Single substitutions in a minibinder against a Sphingobacteriaceae helix-turn-helix protein

The target was a helix-turn-helix protein from Sphingobacteriaceae.

Target sequence: MDIQIGLKKILKKGFLSSELDFERASIIDRKLRVLIKEHPELTKERDRLRDILVAYEDKHWVNAEITEQQVEESDLAEQIAECENKFNLSRKQSIKAKLKEKGLTQKQLGIILGHTSETYISELINGINPFTLNDLILIHKLLGISMEQLVPTTLNAQTIIKVKNAVVKLNNPKLQIKIEDLVEV

Starting binder sequence: SSAEDAREAYASLSVLIGEVNQATKEPASPEVLESLRSSAEDLAERVLSQALNLPVVHRELAKLAYRIDDLAQ

Co-folded model of the target and the binder:
Amino acid sequence: MDIQIGLKKILKKGFLSSELDFERASIIDRKLRVLIKEHPELTKERDRLRDILVAYEDKHWVNAEITEQQVEESDLAEQIAECENKFNLSRKQSIKAKLKEKGLTQKQLGIILGHTSETYISELINGINPFTLNDLILIHKLLGISMEQLVPTTLNAQTIIKVKNAVVKLNNPKLQIKIEDLVEV
Amino acid sequence: SSAEDAREAYASLSVLIGEVNQATKEPASPEVLESLRSSAEDLAERVLSQALNLPVVHRELAKLAYRIDDLAQ
């Protein structure tokens, strides 16, 4: 089950380090809510994930004065995580469909890319670890998937904030960048 | 003032998050969950009635409503 790979990494780490990590984990929790109906053996892992989520909120949201900046960072992190999740799912579906069409397995794709670990190729396909540019070029040439479907255009929150501040400092009316455009919604 | 009202909204949001977190750690009765749902709705109405432009508060309250509904199952 593909969701288990991301879940296992979070559970092994045992804590969340950022608002983006929190939103990524929240997406996994929502998926688990649905999956537990048919896979009750995942209930203990979901309970552990919920404990990790709650610990993060208790530390950052309950025992501190909430600021407007903190709320804005959380909203941005949620938008980035949702865009990232949609892109990763779409890319995975495209890769798997083309592999099936060509009679290739995920393991065989890994061998072609030079990734002999089945776990590592699975992490790449699920978006847990990033493909290299060479990986994406090879997938494009071998499977016929457009680079637009393969290259993630999501930015982290720090980059978006830096760009927003730089645009303000430049104060150039010809430079019109909306925050929404940077998040790719 | 509207700055004071915004700070009160953020403080109310922090309290509500803590209550939902407690209900996650120790299962809450249906009555407690309904009370939490009502508190989230009251905060959303208060922000609107005070004409506060706090769209992020509404997004956070929507996330809490989803969590409350999840806990009720």

Every structure and every effect on binding reported here was computed rather than measured.

The first step, L71I, gave a variant predicted to bind the target about as well as the starting design, which remained the parent. Binder Leu71, in helix 3, only grazed target Arg50, and isoleucine made no lasting contact. Binder Lys63 also stopped resting against target Glu78, at no evident cost.

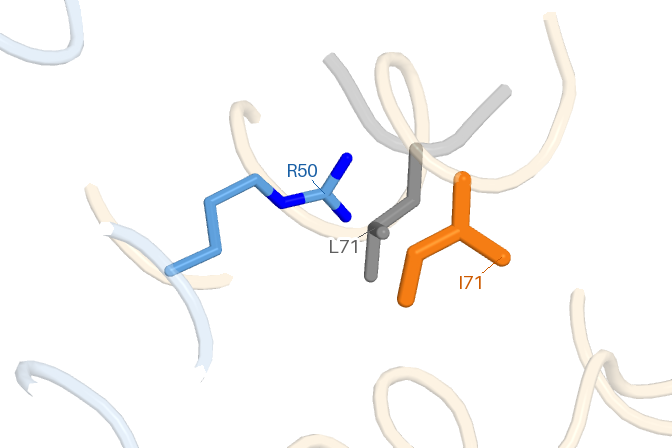
L71I beside target Arg50, with the old side chain in gray, the new one in orange and the target residue in blue. The close-ups each come from a single predicted structure, whose polar contacts are dashed; a bond that most other predictions lack is treated as absent in the text.

In the Y66S variant, the binder's predicted hold on the target was weaker. Binder Tyr66, in helix 3, had lain against target Arg30 and hydrogen-bonded to target Arg33. The variant could not be placed reliably, but serine was probably too short to engage these arginines and had no charge to attract them.

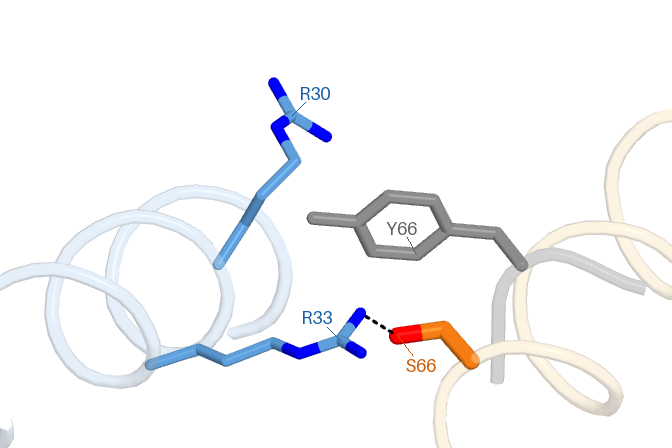
Y66S with target Arg30 and Arg33.

Mutant K63D showed greatly diminished binding in the prediction. Binder Lys63, in helix 3, had formed salt bridges with target Glu23 and Glu78. No dependable model of the new complex emerged, though a carboxylate facing these glutamates would presumably turn attraction into repulsion.

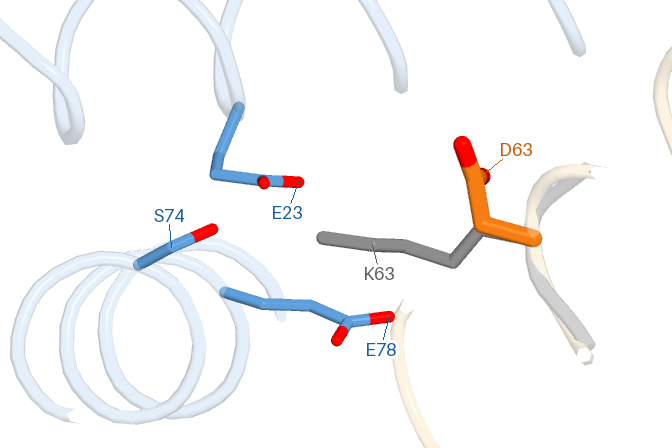
K63D laid onto the parent's pose, with target Glu23, Ser74 and Glu78.

The Y10F variant was predicted to bind the target less well. Binder Tyr10, in helix 1, had nestled against target Ile66, Glu68 and Val71. Phenylalanine keeps the ring and lacks only the hydroxyl, which suggests that a polar tip suited the neighborhood of target Glu68. The variant's placement was too uncertain to confirm this.

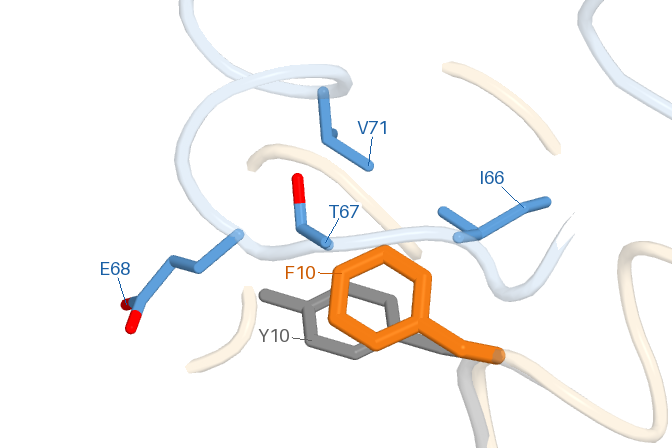
Y10F superimposed on the parent's pose, with target Ile66, Thr67, Glu68 and Val71.

With K25R, the binder's modelled hold was essentially unchanged, and lysine was retained. At this helix 1 position, both side chains leaned on target Val54 and formed a salt bridge with target Asp58. Either long, positively charged residue appeared able to fill the role. A new hydrogen bond from binder Tyr10 to target Glu68 brought no clear benefit.

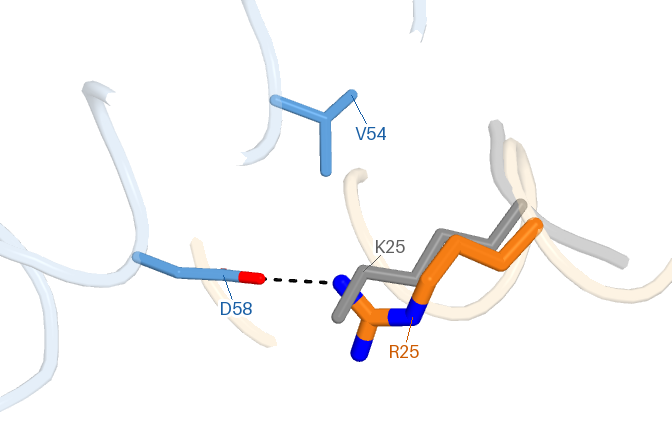
K25R with target Val54 and Asp58.

Mutant Y66D had greatly enhanced predicted binding and became the parent. Tyrosine had touched target Arg30 and hydrogen-bonded to target Arg33, whereas binder Asp66 lay against Arg33 and formed a salt bridge with it. A compact side chain able to engage this arginine plausibly suited the basic patch better than a bulky phenol.

The rest of the interface also shifted, so the gain could not be assigned to the salt bridge alone. Binder Asn21 and Arg59 gained hydrogen bonds to target Glu57 and Ser74, respectively, while binder Glu60 came close to the like-charged target Glu57. Binder Ile17 lost its packing against target Trp61, as did binder Thr24 and Lys25 against target Val54.

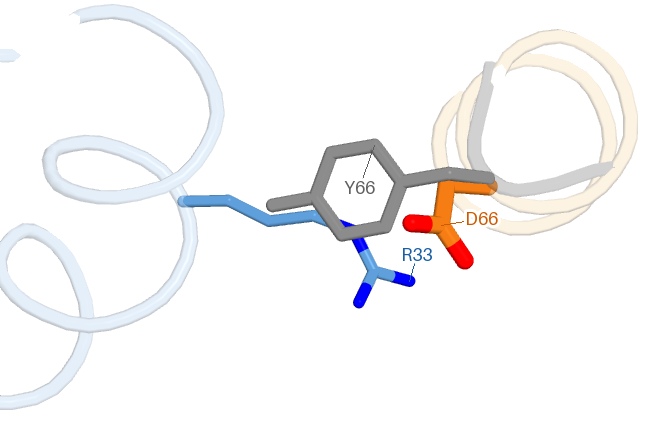
Y66D with target Arg33, the earlier binder laid onto the variant's pose.

The V15A variant was predicted to bind far worse than this parent. Neither valine nor alanine at this helix 1 position made steady contact with the target. Elsewhere, binder Ser14 lost a hydrogen bond to the backbone of target Asn63, and binder Arg59 exchanged a hydrogen bond to target Ser74 for a salt bridge with target Glu78. Direct contacts did not explain the large loss, though valine may have supported the binder's own fold.

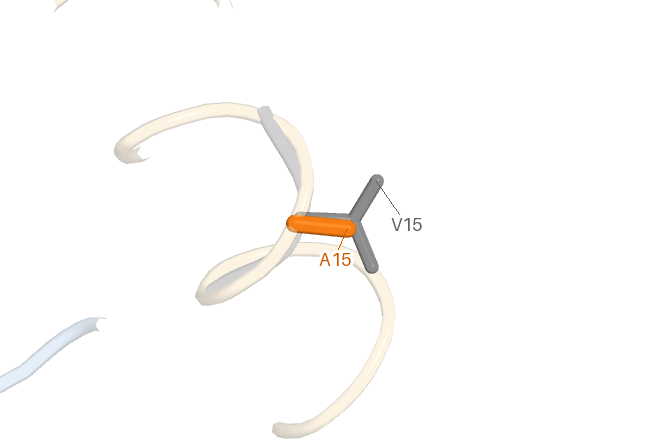
V15A, with no target residue close enough to be drawn.

In the P55N variant, the computed hold on the target was much weaker. Binder Pro55, in helix 3, had only brushed target Asp75, and the variant gave no trustworthy pose, so the contacts offered little explanation. The rigid proline may have helped to set the beginning of that helix.

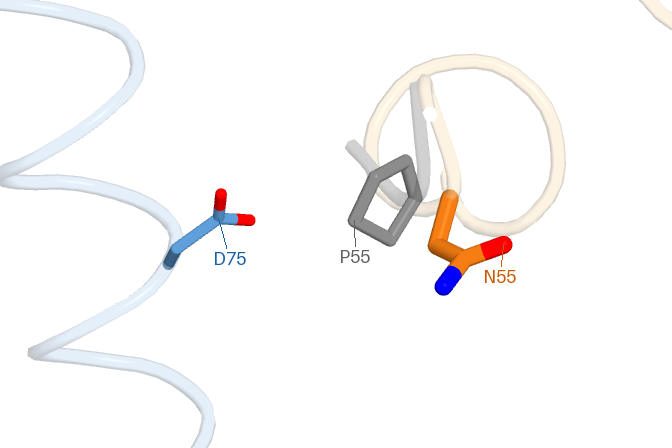
P55N laid onto the parent's pose, with target Asp75.

Predicted binding was sharply diminished in mutant N21D. Binder Asn21, in helix 1, had rested on target Val54 and hydrogen-bonded to target Glu57 and Asp58. Aspartate has nearly the same shape but replaces the donor amide with a negative charge. Repulsion from the acidic pair was the likely cause, although the new complex could not be modelled with confidence.

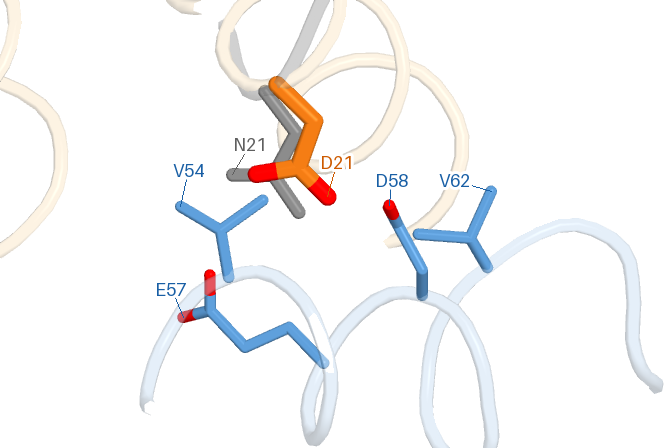
N21D superimposed on the parent's pose, with target Val54, Glu57, Asp58 and Val62.

The S14A variant was expected to bind the target far worse. Binder Ser14, in helix 1, had hydrogen-bonded to the backbone of target Trp61 and Asn63 and touched target Ile66. The variant's position remained uncertain, but alanine lacks the hydroxyl, which probably anchored the binder where a target helix gives way to a loop.

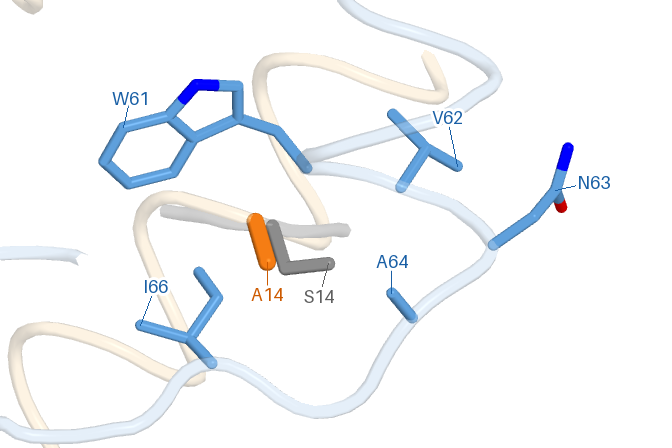
S14A with target Trp61, Val62, Asn63, Ala64 and Ile66.

In the E60H variant, the binder's predicted hold was stronger, and the substitution was carried forward with Y66D. Binder Glu60, in helix 3, had sat near the like charges of target Glu23 and Glu57, while histidine settled against target Phe22 and Trp61. Relief of repulsion and added aromatic packing may both have contributed. Binder Lys63 also gained packing against target Phe22 and Ser26, binder Ser14 lost its contact with target Ile66, and the like-charge approach of binder Arg67 to target Arg50 disappeared.

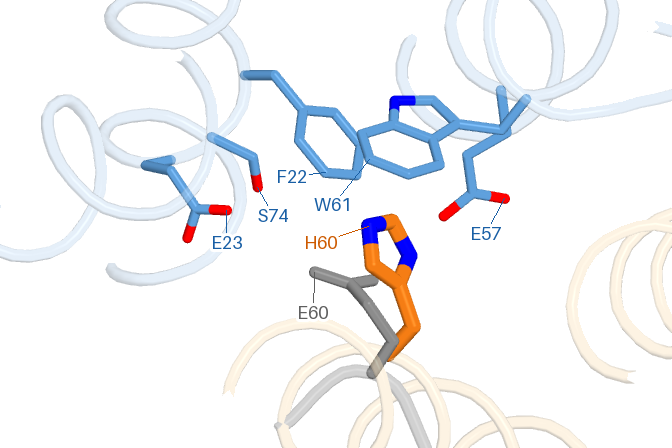
E60H with target Phe22, Glu23, Glu57, Trp61 and Ser74.

Mutant T24S preserved modelled binding and was not adopted. Binder Thr24, in helix 1, lightly touched target Arg50 and Val54, and serine kept only the glancing contact with Val54, so the methyl group seemed dispensable. Binder Asp70 gained a salt bridge with target Arg50 without altering the outcome.

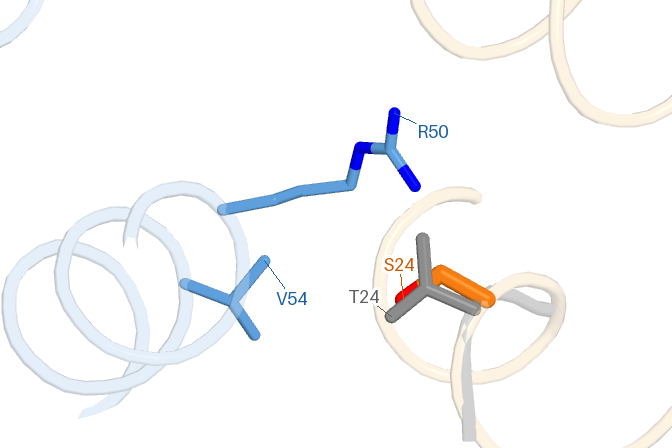
T24S with target Arg50 and Val54.

The V56M variant was predicted to bind about equally well, and valine stayed. Both side chains, in helix 3, sat against target Trp61 and Val71, and binder Met56 added a backbone hydrogen bond to target Asp75. Binder Tyr10 also gained packing and a hydrogen bond with target Glu68. The hydrophobic patch apparently accommodated the longer side chain without rewarding it.

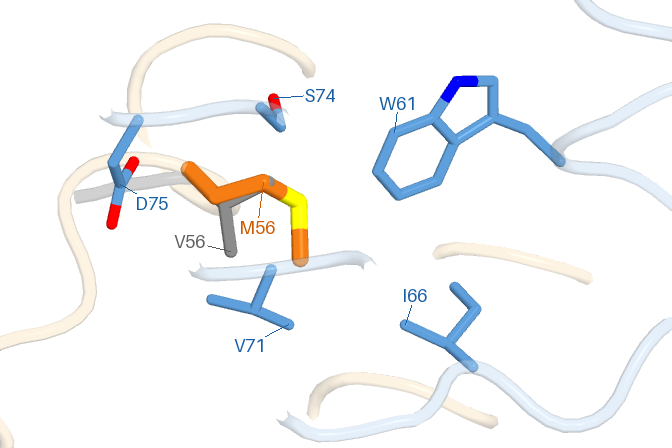
V56M with target Trp61, Ile66, Val71, Ser74 and Asp75.

In the D70I variant, the computed hold was about the same, leaving the parent in place. Binder Asp70, in helix 3, had formed salt bridges with target Arg33 and Arg46, whereas isoleucine merely skimmed target Arg46 and Arg50. Binder Asp66 picked up a bridge to target Arg46, which may have compensated, although it also neared the acidic target Asp29. Binder Lys63 lost its contacts with target Glu23 and Ser26.

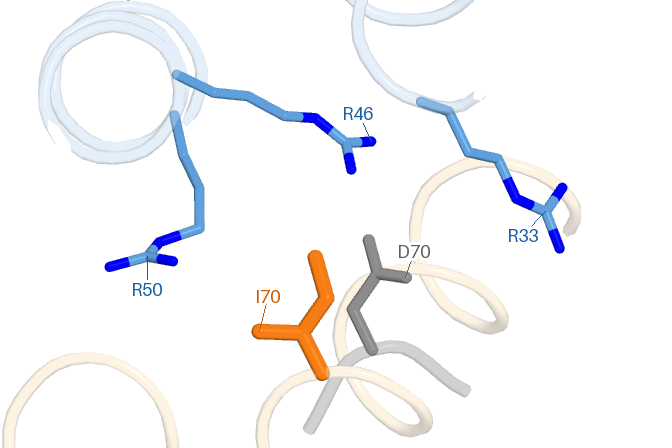
D70I with target Arg33, Arg46 and Arg50.

Predicted binding was preserved in mutant N21S, and asparagine was kept. Serine gave up the contacts of binder Asn21 with target Val54 and Glu57 but still hydrogen-bonded to target Asp58. Together with N21D, this step suggested that a neutral hydrogen-bond donor sufficed here and that negative charge was the liability.

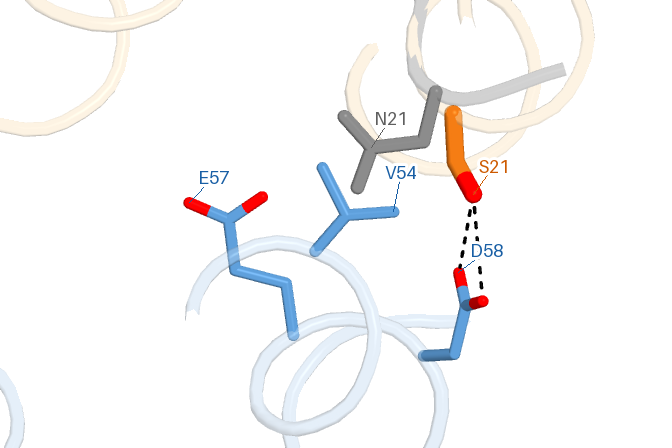
N21S with target Val54, Glu57 and Asp58.

The K63S variant was modelled to bind about as well as the parent and was not carried forward. Binder Lys63 had lain against target Phe22 and Ser26 and paired with target Glu23, while serine made no persistent contact. Target Arg50 gained a salt bridge with binder Asp70 but also approached the like charge of binder Arg67. Although the parents differed, the contrast with K63D implied that adding an acid cost more than removing the lysine.

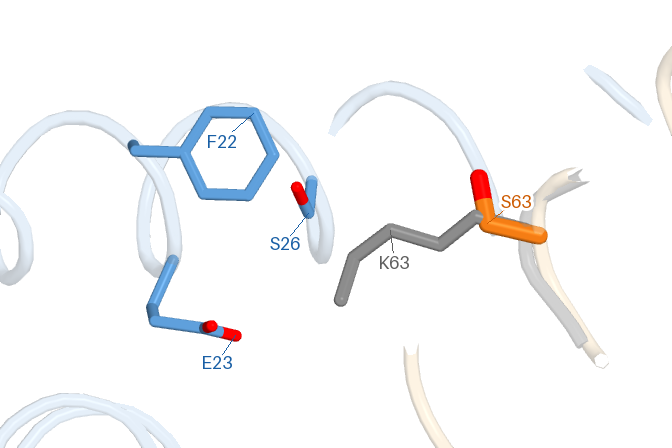
K63S with target Phe22, Glu23 and Ser26.

In the D66H variant, the predicted hold was essentially unchanged, and aspartate remained. Histidine lost the salt bridge with target Arg33 but still lay against it. Negative charge was therefore apparently not required at binder position 66 in this parent. Close packing with the arginine, shared by aspartate and histidine, may have mattered more.

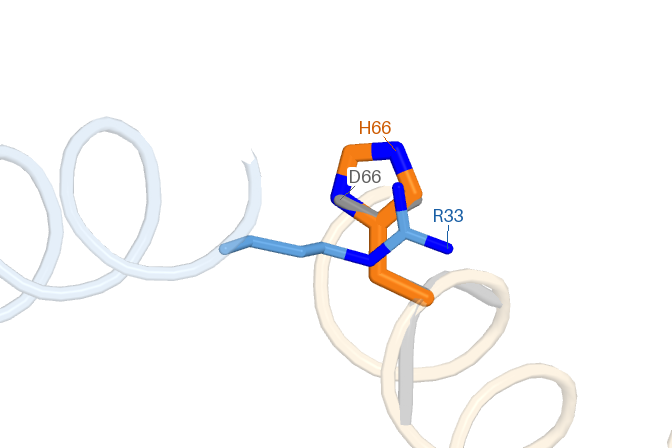
D66H with target Arg33.

The best design overall carried Y66D and E60H. It had a confidently modelled interface and was predicted to bind far better than the starting design.

Final binder sequence: SSAEDAREAYASLSVLIGEVNQATKEPASPEVLESLRSSAEDLAERVLSQALNLPVVHRHLAKLADRIDDLAQ

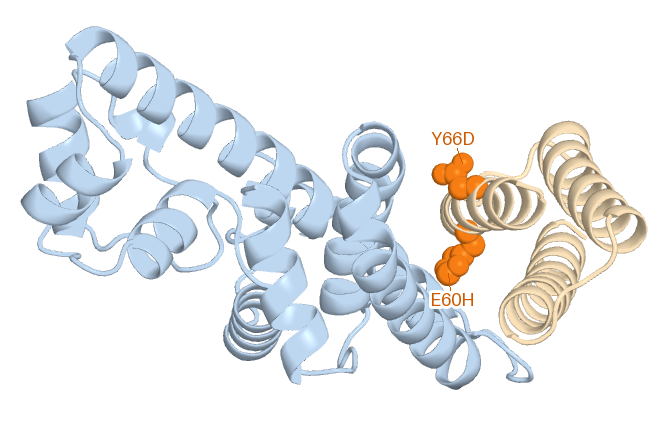
The final complex, with the target in pale blue, the binder in pale orange and the side chains changed by E60H and Y66D as orange spheres.

Overall, the predictions favored an interface carried by binder helices 1 and 3. In helix 1, they favored tyrosine at position 10 against target Ile66 and Val71, serine at 14 for the target backbone, a neutral donor at 21 and a basic residue at 25 near target Asp58. In helix 3, they favored a hydrophobic residue at 56 against target Trp61 and Val71, histidine at 60 against target Phe22 and Trp61, and aspartate or histidine at 66 against target Arg33. Binder Ile17, Arg59, Arg67 and Asp69 also contacted the target but were not varied, while binder positions 24, 63, 70 and 71 each tolerated an uncharged replacement.

The predictions disfavored acidic residues at binder positions 21, 60 and 63, all of which faced target carboxylates, along with loss of the hydroxyl at 10 or 14 and serine or tyrosine at 66. They also favored keeping binder Val15 and Pro55, whose replacement was costly despite little or no contact with the target.